Fitting an antibody to a HEAT-like repeat protein

How does an antibody cover oily side chains while satisfying the charged and polar groups around them? That is the problem posed by this site on the PBS lyase HEAT-like repeat protein from unclassified Methanoregulaceae, where mostly helical segments present phenylalanines and isoleucines among arginines and acidic residues. All structures and binding outcomes here are computed predictions, with no affinity measurements behind them.

Target sequence: MMTGHLLGVAEKTSPDIVQSITELGKKGQPAVDFLLLALNDGDKRVRIAAAHALGKIGDSRSVEPLISMLQDRDRDIRFISASALGMIGDPRAIEPLARACIDENCFVRITAKEALTRLSSPVENNSLRFF

Starting antibody Fv: VH: QVQLQQSDAELVKPGASVKISCKASGYTFTDFKMHWAKQKPEQGLEWIGYIRPSDGDTKYNEKFKGKATLTADKSSSTAYMQLNSLTSEDSAVYFCKRDDLYHWGQGTTLTVSS VL: DIQMTQSPASLSVSVGETVTITCRASENIGFDLAWYQQKQGKSPQLLVYAVSRLADGVPSRFSGSGSGTQYSLKINSLQSEDFGSYYCQHEDDGILTFGGGTRLEIK

A model of the two together, with the target as the first chain:
């Protein structure tokens, strides 16, 4: 038996994974490929953390995967993808976000409308490039 | 601008029925469910149910099945709640609420007294 | 059915203090948590939605946080206009569940 930290592992299984993804996301662009894979993780909490991190990074490679997540069965996944697309600001999300404005869930609808407002005001998103 | 205008306060006797209205304006009435909530003094907010105006679909809190009936009139953009067999326990302020988190009616005070 | 337990039920505080109101869910509720403020005789007004997002026009002294089953509303540097009642709300499949409320009174 080689586990000197069994107690720590058992107590931190789920939160540690989400925290690790959040910390990885702070690395920015280098994390994008891993975070894109994490969007398909079996654990919903991992998918949410990855989507949020990708939104903060703002890399355009995230846009099409996040757009597809606007149709997820889970309302939390649809919510976080709308939020992340709003943070990224890529115009490809305009029509998908407009469809999300009539989502069955009110949190998704509000978030999609907020995201569309950001995309409709390019000056507020600034003319400055990200990277 | 979105407005939800509720009918005036009601003073009624036990055993009667009342129908409270919520007239919507400033948006497409059929695009949003309409919720109803009850607030007794000192007891907070209690969800009654919703109606979807586009097709009349309803969902009720079990506590209010048989007490409340929700309807909607698309032609007048008005949601209605009927309360039956009134008792003093039905004395409260009743709100309509659009399914968007932001918009509430002003409330309708119902007083049931002998 | 999901139950929302809100605490404290009432609180007496002074202007300038920091207040934390908590809402505990009987099960994991994710992002479907909103906070409302209600002044006496008025309808509720949205403060926070999706746990931590401030509604339009809400001052930055308000903040929401939480995950899983434990959620909080924090008011920094309390102002005189902040006195009133506060409610958390959860939504699941069209069903709304409100917390029992917190009455915030001036000391």
């Amino acid at each position: 038996m080689m586990t000197g930290h069994l107690l720590g592992v058992a107590e931190k299984t789920s939160p540690d994974i989400v925290q690790s993804i959040t910390e990885l996301g702070k690395k920015g662009q280098p994390a994008v490929d891993f975070l894109l894979l994490a969007l398909n993780d079996g654990d919903k909490r991992v998918r949410i953390a990855a989507a949020h991190a990708l939104g903060k990074i703002g890399d355009s490679r995230s846009v099409e995967p996040l757009i597809s997540m606007l149709q997820d069965r889970d309302r939390d996944i649809r919510f976080i993808s709308a939020s992340a697309l709003g943070m990224i600001g890529d115009p490809r999300a305009i029509e998908p976000l407009a469809r999300a404005c009539i989502d069955e869930n009110c949190f998704v609808r509000i978030t999609a409308k907020e995201a569309l407002t950001r995309l409709s005001s390019p000056v507020e998103n600034n003319s400055l490039r990200f990277f | 601008q979105v407005q939800l205008q509720q009918s005036d306060a009601e003073l009624v006797k036990p055993g009667a029925s009342v129908k409270i209205s919520c007239k919507a304006s400033g948006y497409t009435f059929t695009d949003f469910k309409m919720h109803w909530a009850k607030q007794k003094p000192e007891q907070g907010l209690e969800w009654i149910g919703y109606i979807r105006p586009s097709d009349g679909d309803t969902k009720y809190n079990e506590k209010f099945k048989g007490k409340a009936t929700l309807t909607a009139d698309k032609s007048s953009s008005t949601a209605y709640m009927q309360l039956n067999s009134l008792t003093s326990e039905d004395s409260a302020v009743y709100f309509c609420k659009r399914d968007d988190l932001y918009h509430w009616g002003q409330g309708t005070t119902l007083t049931v007294s002998s | 059915d999901i139950q929302m337990t809100q605490s404290p039920a009432s609180l007496s505080v002074s202007v300038g203090e920091t207040v934390t109101i908590t809402c505990r869910a009987s099960e994991n509720i994710g992002f479907d948590l909103a906070w409302y403020q209600q002044k006496q005789g008025k309808s509720p007004q949205l403060l926070v939605y999706a746990v931590s997002r401030l509604a339009d026009g809400v001052p930055s002294r308000f903040s929401g946080s939480g995950s899983g089953t434990q959620y909080s509303l924090k008011i920094n540097s309390l102002q005189s206009e902040d006195f009133g009642s506060y409610y958390c709300q959860h939504e699941d499949d069209g069903i709304l569940t409100f917390g029992g409320g917190t009455r915030l009174e001036i000391k």

Residues are numbered sequentially along each chain, not by an antibody convention. Each variant is made from and compared with the running best, initially the starting design.

What does heavy-chain Y102→E do in CDR-H3? It is predicted to be damaging. The tyrosine rests against target I110, whereas glutamate finds no lasting partner. A carboxylate is probably a poor substitute for an aromatic ring beside this hydrocarbon side chain.

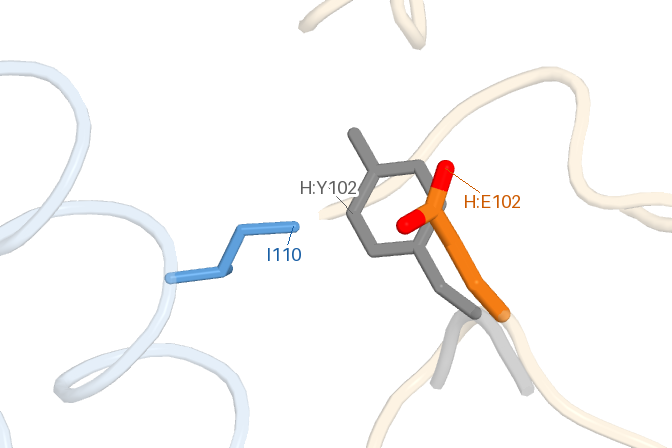
Heavy-chain Y102→E is shown near target I110, with the old side chain gray, the new one orange and the target residue blue. Here and below, any dashes link polar atoms that lie close in one sampled model; a bond that most other predictions lack is treated as absent in the text.

How does light-chain D93→E fare in CDR-L3? The edit is predicted to be tolerated, with essentially no change, and is not kept. Neither acid makes steady contact with the target. Nearby, light-chain E91 loses its hydrogen bond to target N105, which suggests that this bond contributes little.

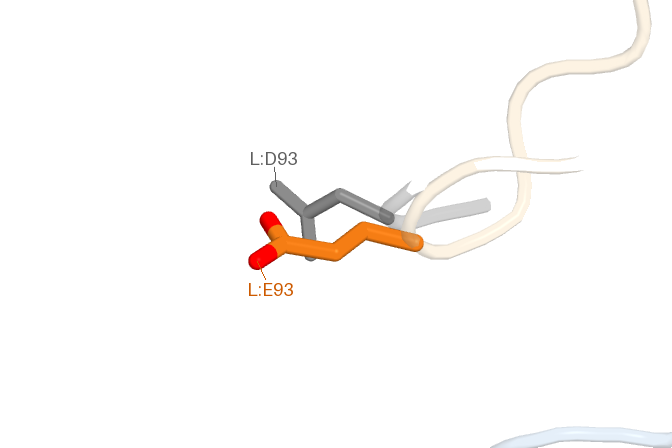
Light-chain D93→E is shown with no target residue close enough to draw.

What about reversing that charge with light-chain D93→K? This is predicted to be advantageous, and the variant becomes the running best. Lysine has no steady target partner either, so direct contacts do not explain the gain. Since glutamate makes no difference, one possibility is that a positive charge eases repulsion within this acidic loop.

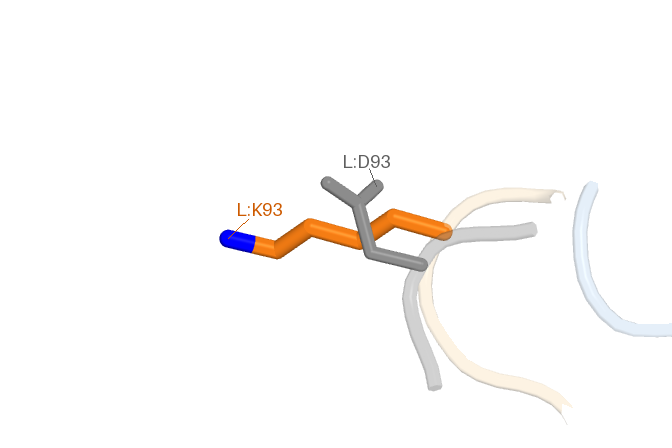
Light-chain D93→K appears without any target residue in drawing range.

What follows from heavy-chain D99→N in CDR-H3? It is predicted to be severely damaging. Aspartate holds target R109 through a salt bridge and a backbone hydrogen bond; with asparagine, the complex cannot be modelled reliably. The two side chains are similar in shape, which points to the negative charge as the important feature.

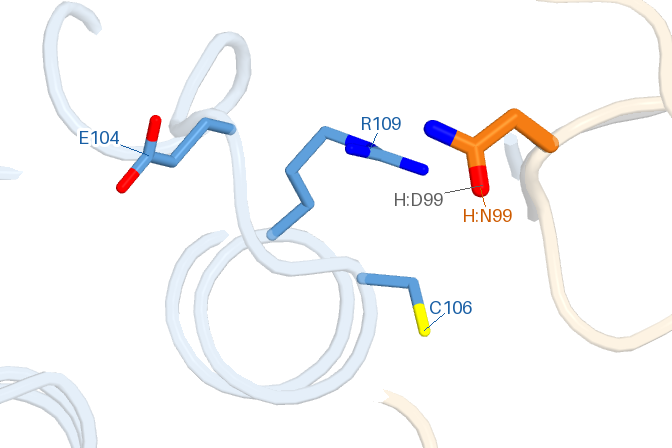
Heavy-chain D99→N is shown with target E104, C106 and R109.

How does the interface respond to light-chain Y49→G in the framework? The change is predicted to be highly damaging. Tyrosine lies against target F107 and I110 and hydrogen-bonds to target E114, suiting a boundary between oily and charged surface. Glycine has no side chain for either job, and no dependable binding arrangement emerges.

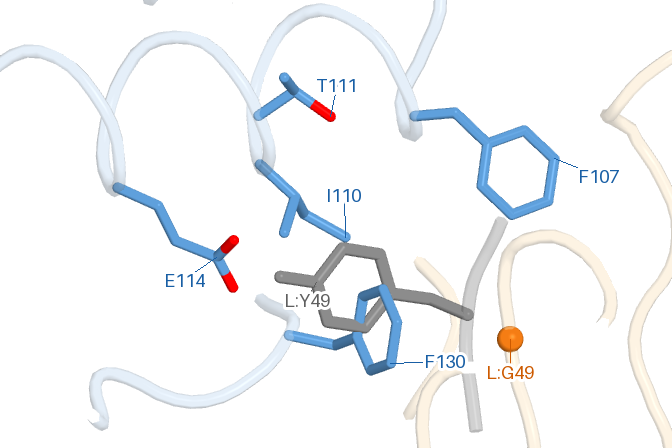
Light-chain Y49→G is shown with target F107, I110, T111, E114 and F130.

What comes of light-chain D32→E in CDR-L1? It is predicted to be damaging. Aspartate touches target R75 and F107, forms a salt bridge with R75 and hydrogen-bonds to N105, while lying near the target's like-charged D76. Glutamate keeps all of these and also presses against N105. No lost contact explains the result, though the extra methylene may fit awkwardly.

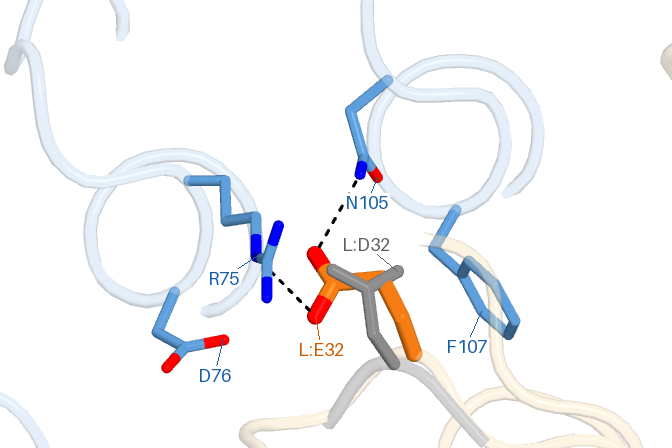
Light-chain D32→E appears beside target R75, D76, N105 and F107.

Where does light-chain A34→L, also in CDR-L1, lead? The edit is predicted to be severely damaging. Both side chains touch target F107, but with leucine, light-chain Y49 loses that ring and light-chain D32 loses its hydrogen bond to target N105. Light-chain E91 gains a salt bridge and a backbone hydrogen bond to target R75, apparently without compensating. The added bulk probably displaces neighboring contacts.

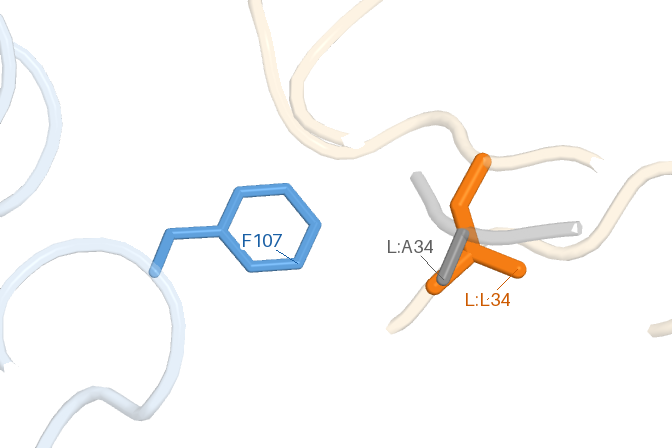
Light-chain A34→L is shown with target F107.

What is the effect of light-chain E91→Q in CDR-L3? Predicted to be advantageous, it joins light-chain K93 in the running best. Glutamate's hydrogen bond to target N105 gives way to glutamine packing against target C106 and F107, and light-chain I29 gains a backbone hydrogen bond to target R75. A neutral amide is likely easier than a carboxylate to bury beside nonpolar groups.

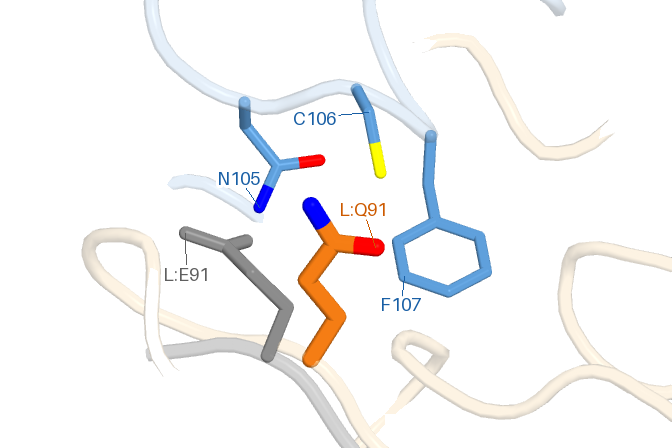
Light-chain E91→Q appears with target N105, C106 and F107.

How does light-chain I29→H fare in CDR-L1? It is predicted to be highly damaging. The backbone hydrogen bond to target R75 disappears, and histidine only grazes that residue. Isoleucine may support the loop shape that presents the backbone, a role that a polar ring could fill poorly.

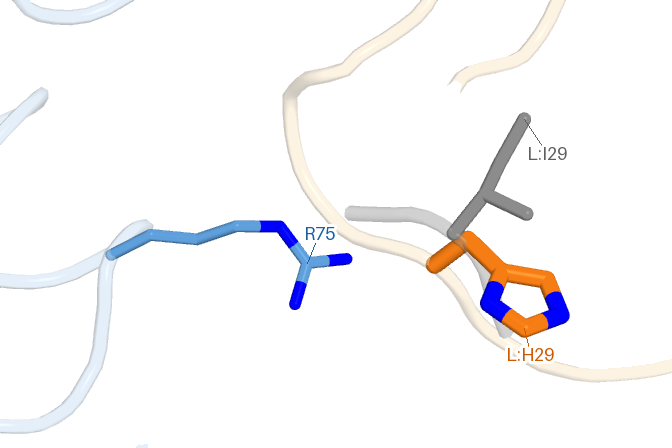
Light-chain I29→H is shown near target R75.

What happens with heavy-chain L101→Y in CDR-H3? This edit is predicted to be severely damaging. Leucine sits against target C106, F107 and I110, while the tyrosine variant has no trustworthy placement on the target. The larger, rigid ring plausibly exceeds the available space.

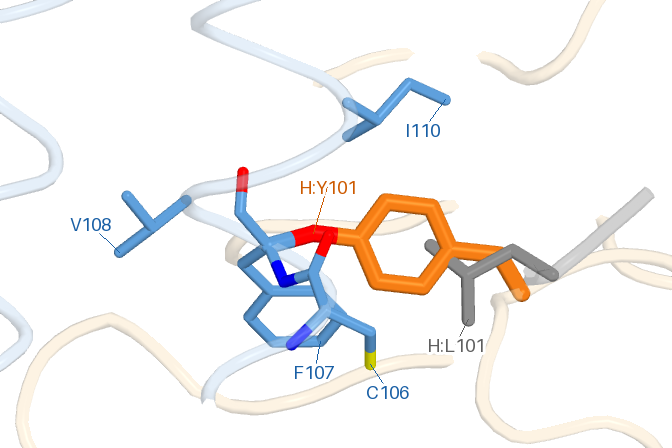
Heavy-chain L101→Y appears with target C106, F107, V108 and I110.

What does light-chain D92→W bring to CDR-L3? It is predicted to be strongly damaging. A salt bridge to target R75 is replaced by packing against the same arginine, and light-chain Q91 loses contact with target F107. Lost charge and added bulk could both contribute, and this variant does not separate them.

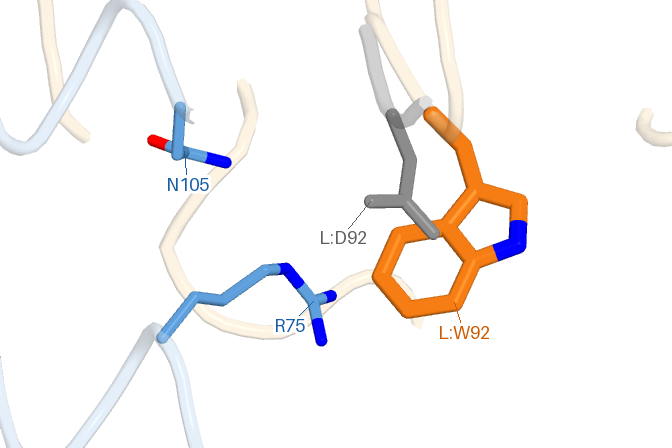
Light-chain D92→W is shown with target R75 and N105.

How does heavy-chain D99→E turn out? The substitution is predicted to be damaging. Glutamate retains the salt bridge to target R109 but loses the backbone hydrogen bond. Together with the larger penalty for asparagine, this suggests that charge matters most here and that aspartate's shorter reach gives the better geometry.

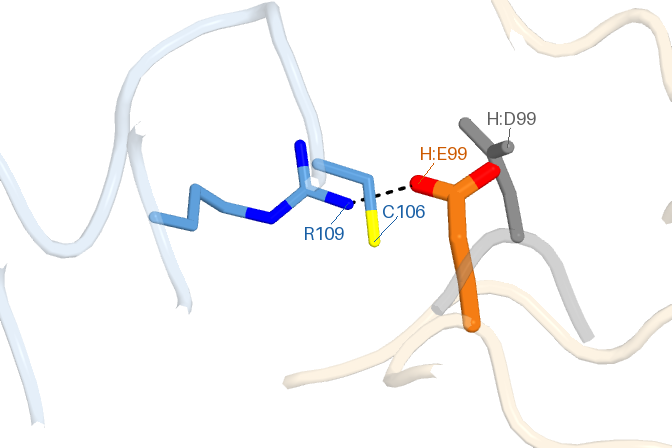
Heavy-chain D99→E appears beside target C106 and R109.

What results from light-chain A50→V in CDR-L2? It is predicted to be severely damaging. Alanine touches target F79, and valine reaches target F107 as well, but light-chain A34 and Q91 both lose their hold on F107. The branched side chain seems to win its new contact by crowding out others.

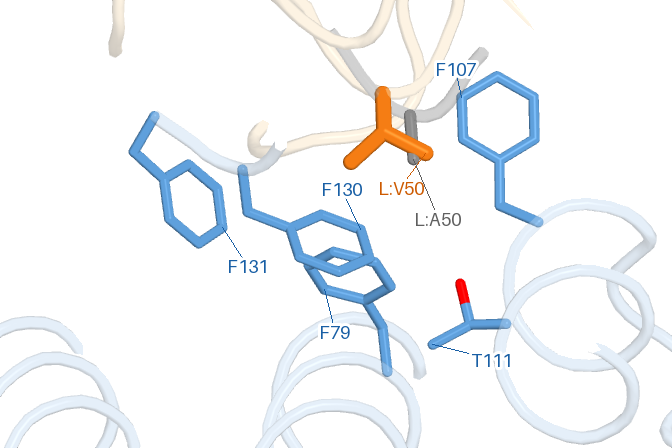
Light-chain A50→V is shown with target F79, F107, T111, F130 and F131.

What about light-chain D32→S? Serine is predicted to be tolerated, leaving binding about level, so the running best keeps aspartate. A hydrogen bond to target R75 replaces the salt bridge and contact with target F107 remains, while the bond to target N105 and the like-charge pairing with target D76 vanish. Light-chain F31 gains target I80, and light-chain Q91 loses F107. These gains and losses may roughly cancel.

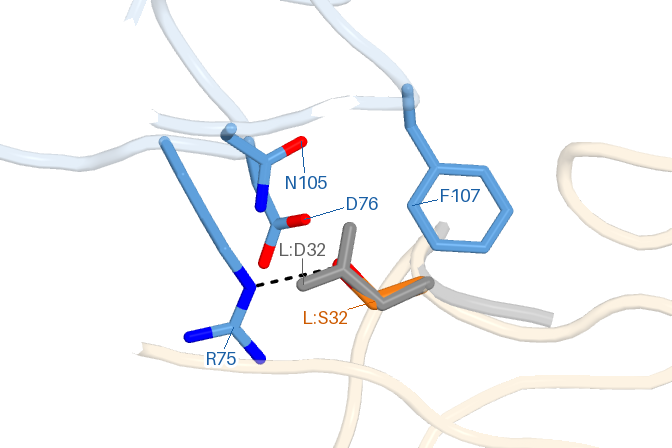
Light-chain D32→S appears with target R75, D76, N105 and F107.

And how does light-chain D32→F fare? It is predicted to be damaging. Phenylalanine trades aspartate's polar bonds for packing across target R75, D76, F79, N105 and F107. Meanwhile, light-chain I29 loses its backbone hydrogen bond to R75, and light-chain A34 and Q91 lose F107. With serine tolerated and glutamate penalized, size appears to matter more than charge at this position.

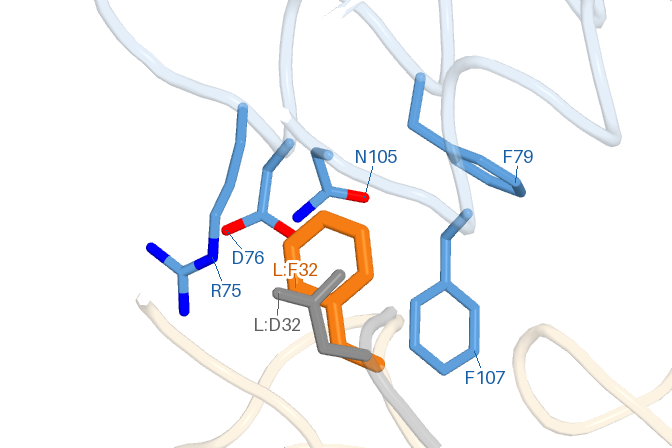
Light-chain D32→F is shown among target R75, D76, F79, N105 and F107.

What follows from heavy-chain L101→A? The edit is predicted to be advantageous and enters the running best. Alanine only brushes target C106, F107 and I110, where leucine packs against them. In the light chain, A50 gains contact with F107 and D32 loses it, while I29 and D92 lose their respective hydrogen bond and salt bridge to target R75. These contacts do not readily explain the gain, but given the tyrosine result, relief of crowding is plausible.

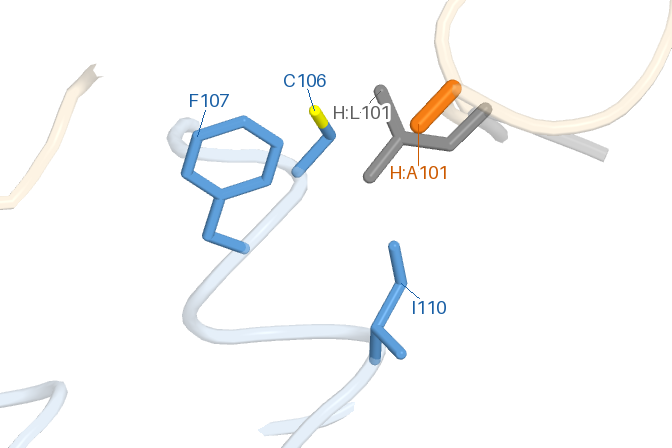
Heavy-chain L101→A appears beside target C106, F107 and I110.

What does light-chain F31→L do in CDR-L1? It is predicted to be damaging. Leucine preserves the backbone hydrogen bond to target D76 and the packing against D76 and F79, but no longer reaches target I48. The aromatic ring probably spans this patch more fully.

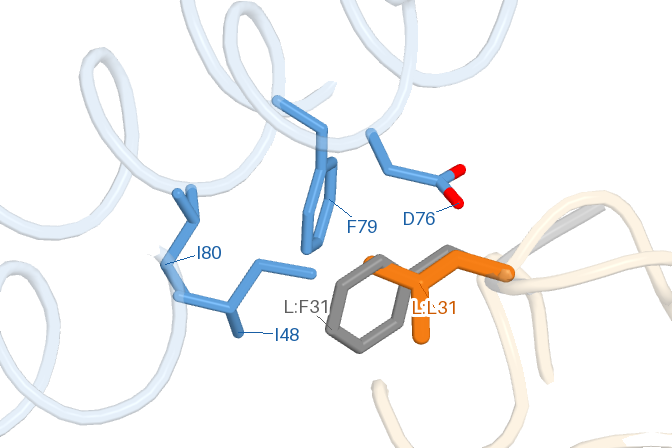
Light-chain F31→L is shown with target I48, D76, F79 and I80.

The overall best design carries light-chain D93→K, light-chain E91→Q and heavy-chain L101→A. It is predicted to bind far better than the starting design, and its interface is modelled with confidence.

Final antibody Fv: VH: QVQLQQSDAELVKPGASVKISCKASGYTFTDFKMHWAKQKPEQGLEWIGYIRPSDGDTKYNEKFKGKATLTADKSSSTAYMQLNSLTSEDSAVYFCKRDDAYHWGQGTTLTVSS VL: DIQMTQSPASLSVSVGETVTITCRASENIGFDLAWYQQKQGKSPQLLVYAVSRLADGVPSRFSGSGSGTQYSLKINSLQSEDFGSYYCQHQDKGILTFGGGTRLEIK

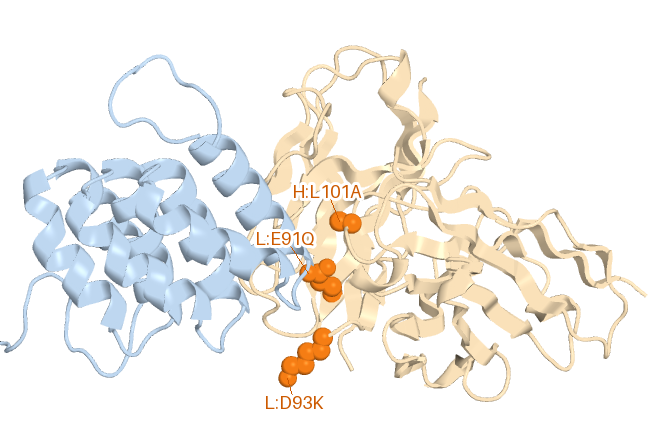
The whole final complex is shown with the target pale blue, the binder pale orange and the side chains that differ from the start as orange spheres.

The predictions favor a binder that surrounds target F107 and its oily neighbors without crowding them. That means aromatic rings at light-chain F31, light-chain Y49 and heavy-chain Y102, alanines at light-chain positions 34 and 50 and heavy-chain position 101, and neutral glutamine at light-chain position 91. They also favor isoleucine at light-chain position 29 and lysine at light-chain position 93, perhaps for indirect reasons.

Among the polar contacts, the predictions favor the short acid of heavy-chain D99 facing target R109, and a small polar residue, aspartate or serine, at light-chain position 32 facing target R75. Light-chain D92 is preferred to tryptophan, although its salt bridge is absent from the final design. Light-chain R53 engages target F79, S83 and E114, but no variant tests it. The edits to avoid are those that neutralize or lengthen heavy-chain D99, remove the contacting aromatic rings, or add bulk around target F107, even when the larger side chain makes new contacts of its own.